Reshaping a minibinder against a transthyretin/hydroxyisourate hydrolase domain

The starting design is a 72-residue minibinder that lays several strands and loops against a transthyretin/hydroxyisourate hydrolase domain-containing protein from Alphaproteobacteria. Every structure and binding effect here is computed, and none is measured.

Target sequence: MAVVSSHTLNGVDGTHAGGIAVSLRNLNTGETLFDTAMDDGGRLVQDIAEDLIDPAAKYELVFGTGAYWQARDITRSGAQIMDEVVVRFAMPNAAARYHIPVILSPNSYSIWWSGE

Starting design: SIRFDVVVGGIRIHPRDPRVLMEPDEFSNDLVIQAPGTFEDDGKTRRVNVFFVYNVKRRRLKKIVVVLLPGQ

Predicted structure:
């Protein structure tokens, strides 16, 4: 069982960024492993059966951040160009934990893997 | 309140009132501490949010993220 988890954090006001659409896709097959939303606390935890994970495949975790910023009165520049935040990664161990938090701003982000 | 200075590339940042934003759990050894702060840039006071990412298992700071706030 792999676990893909995340925490979306608001870099502008230091809060949890809840309700952001989030999906995981296998780029080799086109299969969507999940398509859901971050909870009210900005958290995601998804258990994935090992046999659904191809260690040789590339995956994309996609956060629909544009709608989040559009609903908030933080930036009035009119130059919101980041509609999504996407991380492309591999899961070479189909039984590992892939904890990928992100700190979000309207036009920048910082994302990392918490693993070891 | 807890106060400390962070020096990045010769710039002294003054975070204040740090709080835990993300706790370690069964999926992550990371502790994320957020603090609003300021730094002086050639006589100008700039506002930031500072995020400290700390690995509690290794007891090591792994990254610092500084976000310049809009509307300076």
């Amino acid at each position: 069982m792999a676990v893909v988890s995340s925490h979306t954090l608001n870099g502008v006001d230091g809060t949890h960024a809840g309700g952001i659409a989030v999906s995981l896709r296998n780029l080799n097959t086109g299969e969507t492993l999940f398509d859901t939303a971050m909870d009210d606390g900005g958290r995601l935890v998804q258990d994935i059966a090992e046999d659904l994970i191809d260690p040789a495949a590339k995956y994309e975790l996609v956060f629909g951040t544009g709608a989040y910023w559009q609903a908030r009165d933080i930036t009035r520049s009119g130059a919101q160009i980041m509609d999504e935040v996407v991380v492309r990664f591999a899961m070479p161990n189909a039984a590992a934990r892939y904890h990928i938090p992100v700190i979000l701003s309207p036009n920048s982000y910082s994302i990392w893997w918490s693993g070891e | 309140s807890i106060r400390f200075d962070v020096v990045v590339g010769g710039i002294r940042i003054h975070p204040r009132d740090p709080r835990v934003l993300m706790e370690p759990d069964e999926f992550s050894n990371d502790l994320v501490i957020q603090a609003p702060g300021t730094f002086e840039d050639d006589g100008k006071t700039r506002r930031v949010n500072v995020f400290f990412v700390y690995n509690v298992k290794r007891r090591r700071l792994k990254k610092i993220v500084v976000v310049l706030l809009p509307g300076q």

The binder's Leu21, Asn49 and Phe51 gather around target residues 9 to 16, which include a glycine-rich turn. Binder Val32, Val53 and Lys63 meet target Trp112, while binder Phe27 reaches target Val3, Val45 and His99. Every replacement below is made in the binder, and each variant is compared with the working design, the best one so far.

1. This variant changes leucine 21 to tyrosine and phenylalanine 27 to aspartate. Leu21 lies against target Leu9 and Gly14 to His16, and Phe27 against target Val3, Val45 and His99. Is predicted binding preserved, improved or reduced? Reduced. Tyr21 adds hydrogen bonds to the target backbone, and Asp27 forms a salt bridge with target Arg97 but leaves both valines. The polar gains may not repay the lost nonpolar packing.

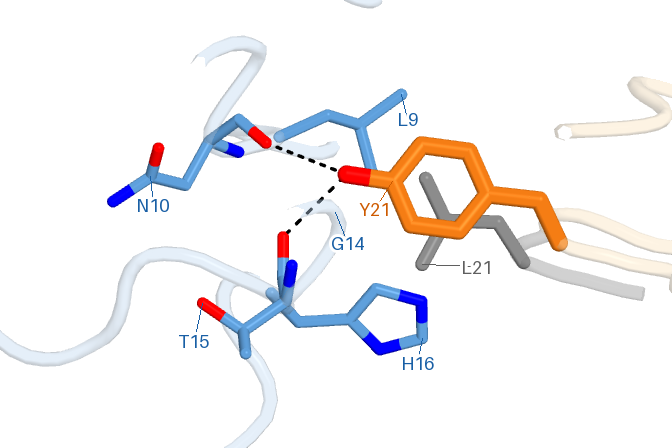
Leucine 21 to tyrosine beside target Leu9, Asn10 and Gly14 to His16, with the old side chain gray, the new one orange and target residues blue. In every panel, a dashed line is a polar contact in that particular model; a bond that most other predictions lack is treated as absent in the text.

2. Next come valine 32 to phenylalanine and proline 70 to aspartate, at positions touching target Trp112 and Val12 respectively. Is this variant a poorer predicted binder? Yes, much poorer. Phe32 also reaches target Leu9 and Pro101, but Asp70 makes no lasting contact. Binder Ser28 and Asp30 lose hydrogen bonds, so the larger ring may be displacing its neighbours.

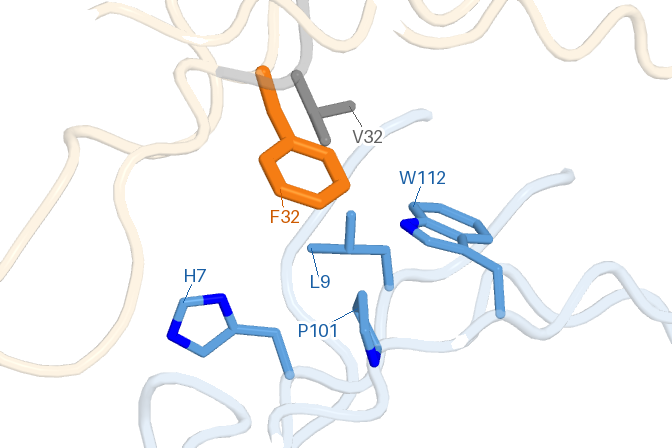
Valine 32 to phenylalanine near target His7, Leu9, Pro101 and Trp112.

3. Take glutamine 34 to tryptophan, valine 53 to alanine and lysine 63 to proline. Gln34 touches target Gly14, the other two meet target Trp112, and Lys63 also hydrogen-bonds to target Ser110. Does this help or harm modelled binding? It harms it greatly. Trp34 adds target Asp13, but Ala53 and Pro63 lose touch with the target. Proline, lacking a backbone NH, probably also disturbs its strand.

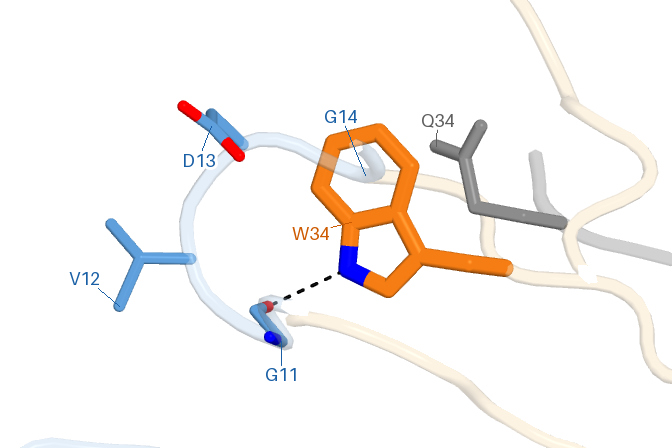
Glutamine 34 to tryptophan beside target Gly11 to Gly14.

4. Binder Asp30 hydrogen-bonds to target Trp112, Asn49 to the backbone of target Gly11 and Val12, and Arg58 pairs with target Glu116. Would aspartate 30 to glutamine, asparagine 49 to isoleucine and arginine 58 to tyrosine make predicted binding worse or better? Far worse. Gln30 keeps its bond, but Ile49 only rests against target Val12 and Asp13, and Tyr58 has no steady partner. Losing the backbone bonds and salt bridge is a likely cause.

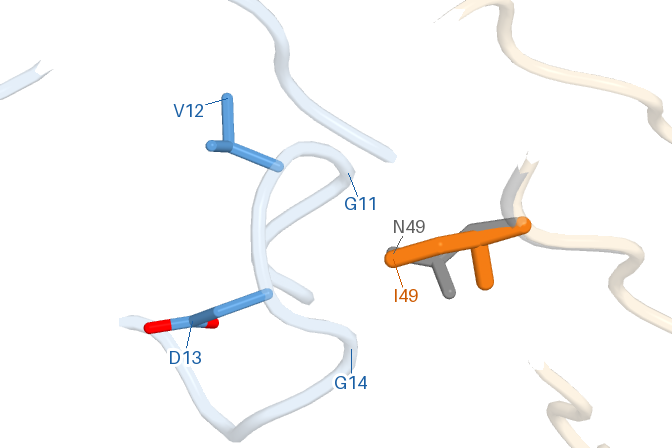
Asparagine 49 to isoleucine beside target Gly11 to Gly14.

5. The replacements are aspartate 30 to lysine, asparagine 49 to glutamine, phenylalanine 51 to glutamine and lysine 63 to isoleucine. Asp30 and Lys63 meet target Trp112, Asn49 bonds to the target's turn, and Phe51 covers target Gly11, Gly14 and Ile103. Does the modelled association become less stable? Yes, much less. No reliable binding arrangement emerges, perhaps because both patches are disturbed at once.

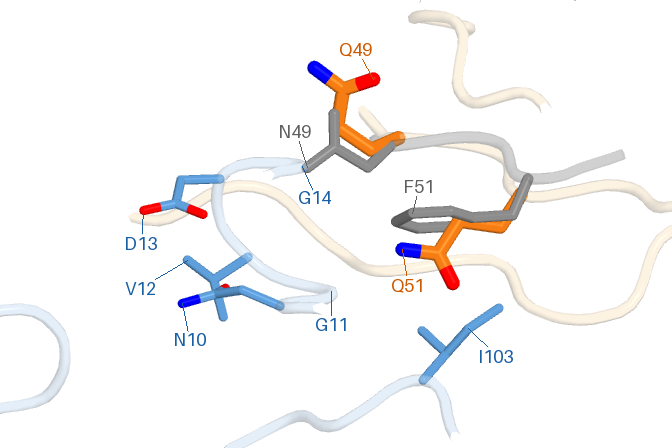
Phenylalanine 51 to glutamine and asparagine 49 to glutamine, laid onto the earlier design's pose near target Asn10 to Gly14 and Ile103.

6. Consider valine 32 to isoleucine, lysine 62 to serine, valine 65 to aspartate and valine 67 to serine. Val32 meets target Trp112, which Lys62 only grazes; Val65 touches target Ile103 and Ser110, and Val67 target Gly11. Does predicted binding go down? Yes, it drops. Ile32 and Ser67 keep their partners, Ser62 has none, and Asp65 hydrogen-bonds to target Ser110. Placing its charge against nonpolar Ile103 may be costly.

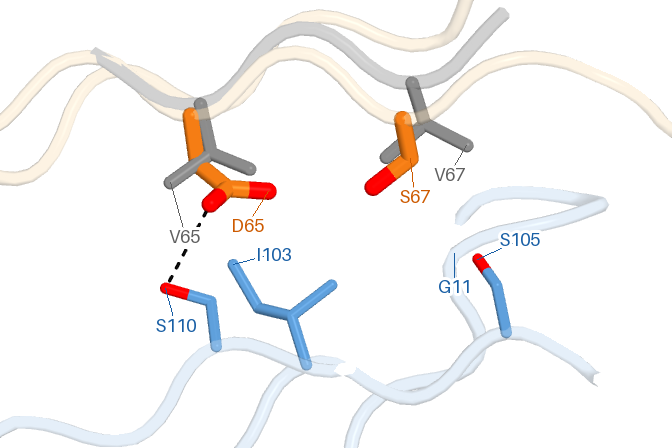
Valine 65 to aspartate and valine 67 to serine near target Gly11, Ile103, Ser105 and Ser110.

7. Now try methionine 22 to glutamate, serine 28 to threonine and phenylalanine 51 to serine. Met22 touches target His7 and Pro101, Ser28 target His99 and Ser114, and Phe51 the target's turn and Ile103. Is computed binding preserved, improved or reduced? Sharply reduced. Glu22 hydrogen-bonds to both histidines and Thr28 keeps the old contacts, but Ser51 only brushes Ile103. Binder Lys- or Arg-type reach to the turn is also lost as Arg19 releases target Gly14, and Leu21 loosens, suggesting that the missing ring supported this patch.

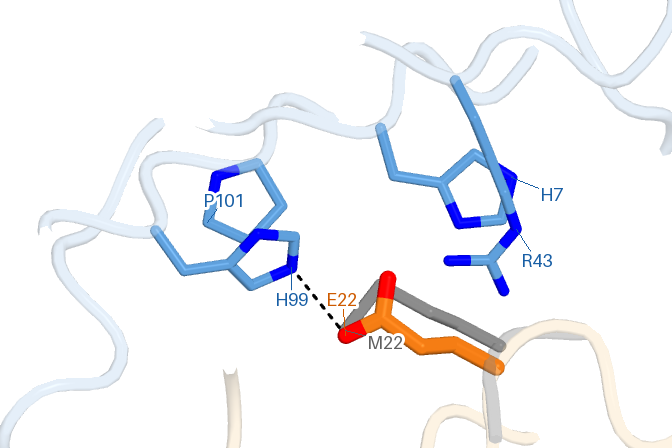
Methionine 22 to glutamate among target His7, Arg43, His99 and Pro101.

8. This variant changes lysine 63 to leucine and leucine 69 to proline. Lys63 bonds to target Ser110 and lies on Trp112, while Leu69 touches target Val12. Is it a poorer predicted binder? No, it is about equivalent, and the working design stays. Leu63 keeps the tryptophan contact without the hydrogen bond, and Pro69 skims Val12. Packing may matter more than the bond at position 63.

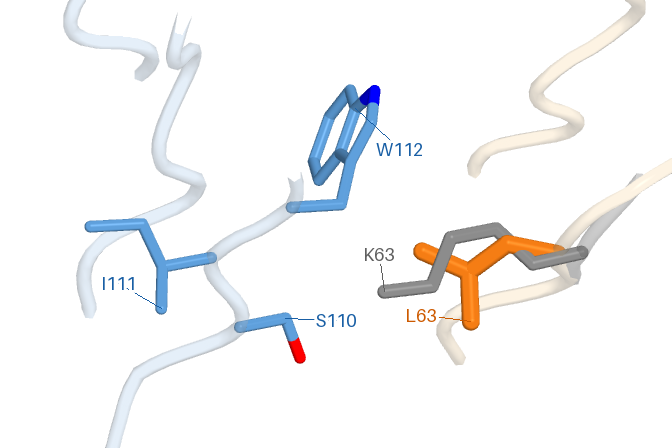
Lysine 63 to leucine beside target Ser110 to Trp112.

9. Take methionine 22 to tryptophan, glutamate 26 to tryptophan, serine 28 to leucine and valine 67 to arginine. The old residues meet, in order, target His7 and Pro101, Arg97, His99 and Ser114, and Gly11. Does this help or harm predicted binding? It harms it severely. The variant finds no dependable placement on the target. Every new side chain is larger, so crowding is plausible.

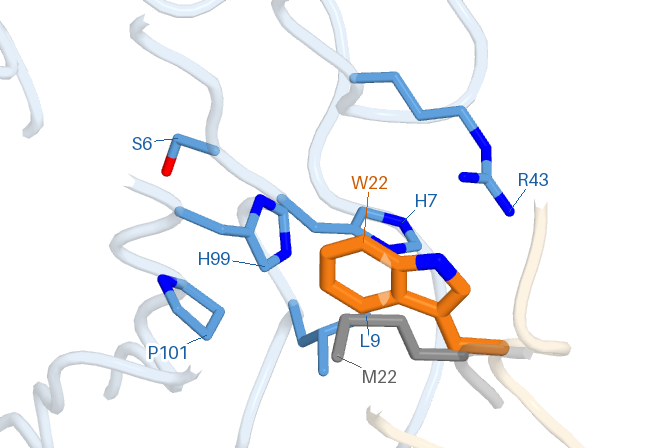
Methionine 22 to tryptophan near target His7, Leu9, Arg43, His99 and Pro101.

10. Here the replacements are valine 7 to isoleucine, arginine 19 to lysine, aspartate 25 to threonine and glutamine 34 to phenylalanine. Arg19 bonds to the backbone of target Gly14, Gln34 rests on that glycine, and the others have no steady target partner. Would modelled binding be worse or better? Better, and this becomes the working design. Phe34 lies on Gly14, Lys19 grazes it, and binder Phe27 gains target Arg97. A flat ring may suit the exposed glycine backbone, though no replacement can be credited alone.

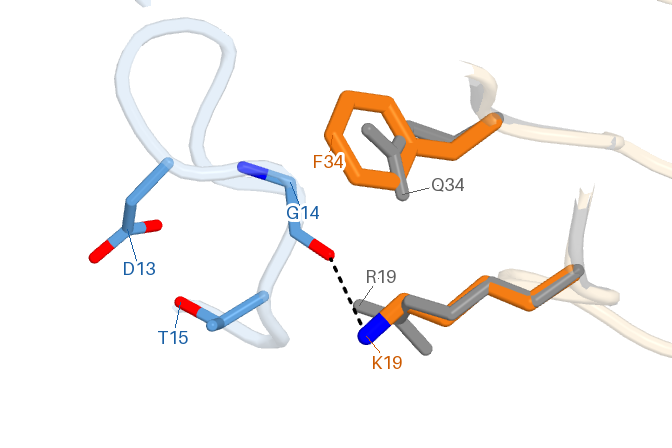
Glutamine 34 to phenylalanine and arginine 19 to lysine beside target Asp13 to Thr15.

11. Neither binder Pro15 nor Asn55 holds a steady target contact. Do proline 15 to leucine and asparagine 55 to aspartate make the predicted association less stable? No, it becomes more stable, and both are carried forward. Neither new residue engages the target, but binder Asp30 and Lys62 gain hydrogen bonds to target Ser114. The effect seems indirect, and the contacts do not reveal its cause.

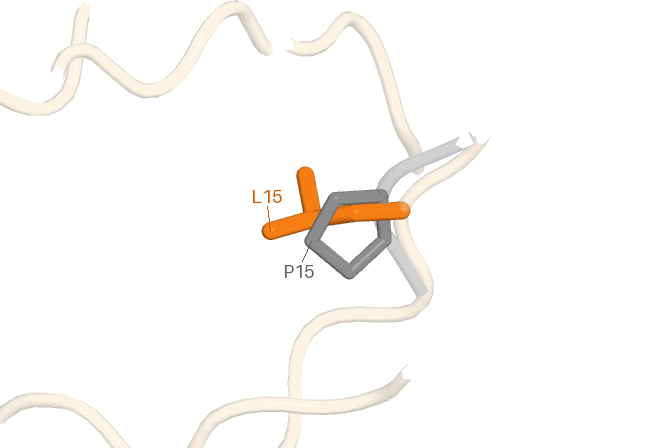
Proline 15 to leucine, with no target residue close enough to draw.

12. Leucine 21 to tyrosine returns, now with phenylalanine 27 to methionine. Leu21 still covers target Leu9 and Gly14 to His16, and Phe27 touches target Val3, Val45 and Arg97. Does predicted binding go down? Yes, steeply. Tyr21 again adds backbone bonds, and Met27 trades target Val45 for His99. In both tyrosine variants binder Phe51 leaves target Gly14, hinting at crowding, though both also remove Phe27.

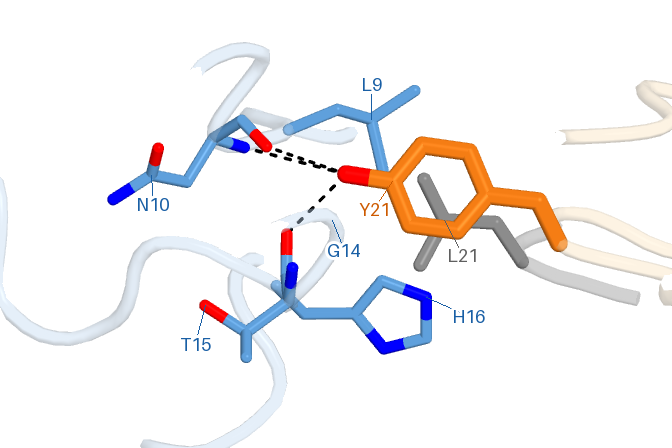
Leucine 21 to tyrosine beside target Leu9, Asn10 and Gly14 to His16.

13. Consider methionine 22 to glutamine and asparagine 49 to methionine. Met22 touches target His7 and Pro101, and Asn49 bonds to target Gly11 and Val12. Is modelled binding preserved, improved or reduced? Reduced. Gln22 hydrogen-bonds to His7, while Met49 merely touches target Asp13. As with isoleucine there, losing the bonds to the target backbone probably hurts.

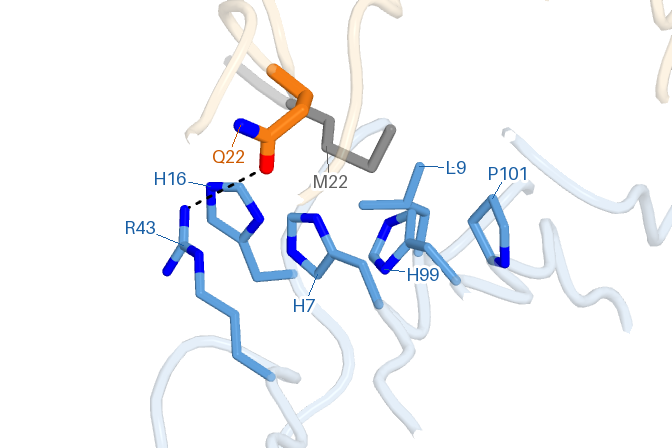
Methionine 22 to glutamine near target His7, Leu9, His99 and Pro101.

14. Next are leucine 21 to serine, methionine 22 to threonine, glutamate 26 to arginine and valine 67 to histidine. Leu21 and Met22 cover the surface around target His7 and Leu9, Glu26 bonds through its backbone to target Arg97, and Val67 grazes target Gly11 and Ser105. Is this a poorer predicted binder? Yes, far poorer. Arg26 keeps its bond, Thr22 bonds to His7 and His67 to Ser105. Ser21, however, hardly reaches the target, and that lost packing likely outweighs the gains.

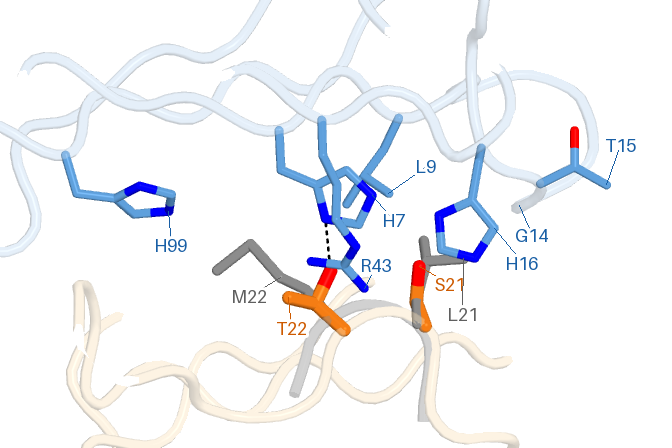
Leucine 21 to serine and methionine 22 to threonine near target His7, Leu9 and Gly14 to His16.

15. Try methionine 22 to alanine, phenylalanine 27 to arginine, valine 53 to isoleucine and leucine 69 to glutamate. The old residues touch, in order, target His7 and Pro101; Val3, Val45 and Arg97; Trp112; and Val12. Does this help or harm computed binding? It harms it. Ile53 stays on Trp112, but Ala22 and Glu69 make only glancing contact. Arg27 keeps the valines and leaves Arg97, possibly repelled by the like charge.

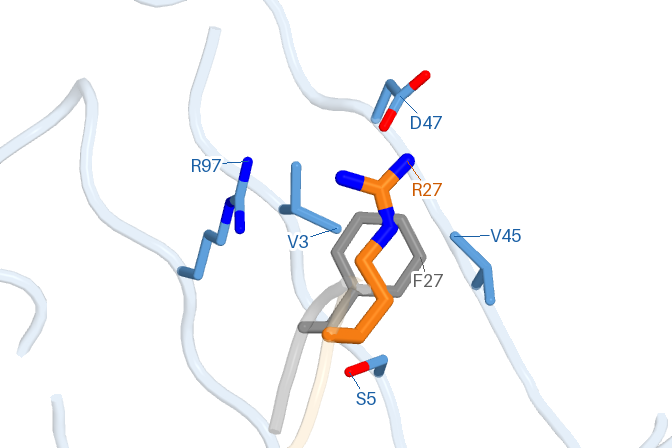
Phenylalanine 27 to arginine near target Val3, Val45, Asp47 and Arg97.

16. This variant changes methionine 22 to serine, aspartate 41 to glutamate and leucine 69 to proline. Met22 touches target His7 and Pro101, Leu69 touches target Val12, and Asp41 has no steady partner. Would predicted binding be worse or better? Better, and all three join the working design. Ser22 bonds to His7 and touches target Leu9, binder Glu23 gains a backbone bond to target Arg43, and Glu41 and Pro69 contribute little contact. Serine's small size may let the strand settle closer, though its effect is not isolated.

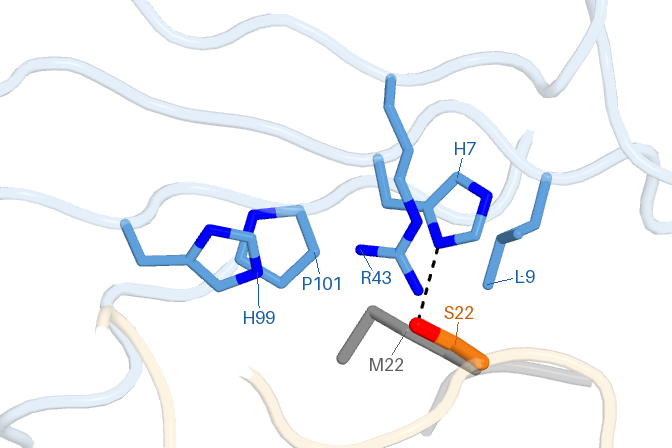
Methionine 22 to serine near target His7, Leu9, Arg43 and Pro101.

17. Take glutamate 23 to tyrosine, glutamate 26 to leucine, valine 53 to arginine and valine 65 to alanine. The glutamates bond through their backbones to target Arg43 and Arg97, Val53 meets target Trp112, and Val65 target Ile103 and Ser110. Does the modelled association become less stable? Yes, much less. Leu26 and Arg53 keep their partners, but Tyr23 loses its bond and Ala65 retains only Ile103. Binder Lys19 and Leu21 also lose bonds, suggesting a wider shift.

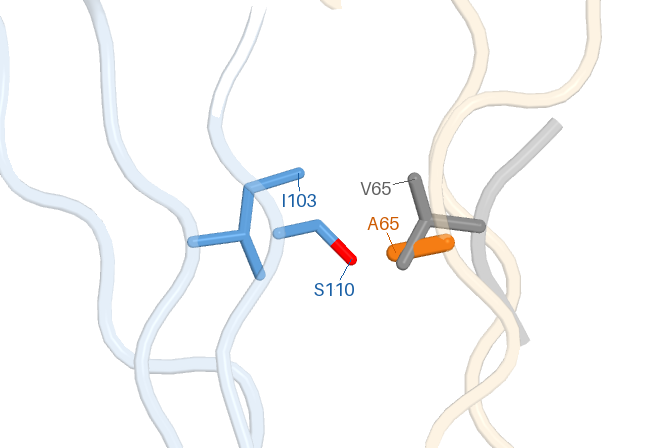
Valine 65 to alanine beside target Ile103 and Ser110.

The best design is variant 16, which also carries the replacements from variants 10 and 11. Its predicted binding is far better than the starting design's, and its interface is modelled with confidence.

Final design: SIRFDVIVGGIRIHLRDPKVLSEPTEFSNDLVIFAPGTFEEDGKTRRVNVFFVYDVKRRRLKKIVVVLPPGQ

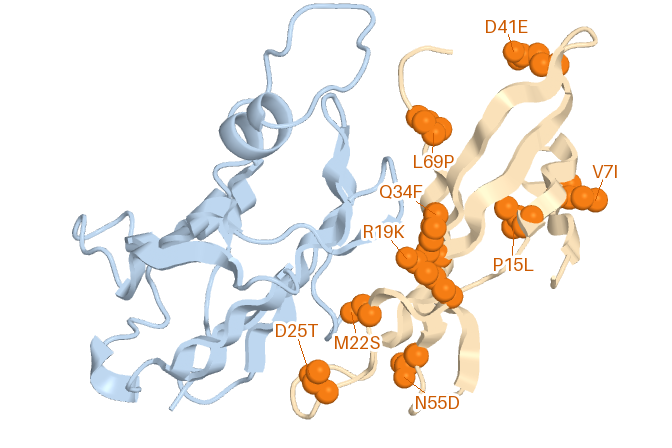
The final complex, with the target pale blue, the binder pale orange and side chains that differ from the start as orange spheres.

What does this target want? Replacements always come in groups, so each preference is an inference. Around the target's glycine-rich turn, the predictions favor binder leucine at 21, phenylalanine at 34 and 51, and asparagine at 49 to bond with the exposed backbone. They favor a small hydroxyl group at binder position 22 beside target His7, and phenylalanine at 27 against target Val3, Val45 and Arg97. Along target Ile103 to Ser114, they favor compact valines at binder positions 53 and 65, a side chain at 63 that can lie on Trp112, and hydrogen bonding from Ser28 and Asp30.

The predictions disfavor shrinking binder Leu21 or Phe51, making position 49 nonpolar, placing charge against target Ile103, putting proline into the strand at 63, and enlarging several interface residues at once. Extra hydrogen bonds do not appear to compensate when the central packing is lost.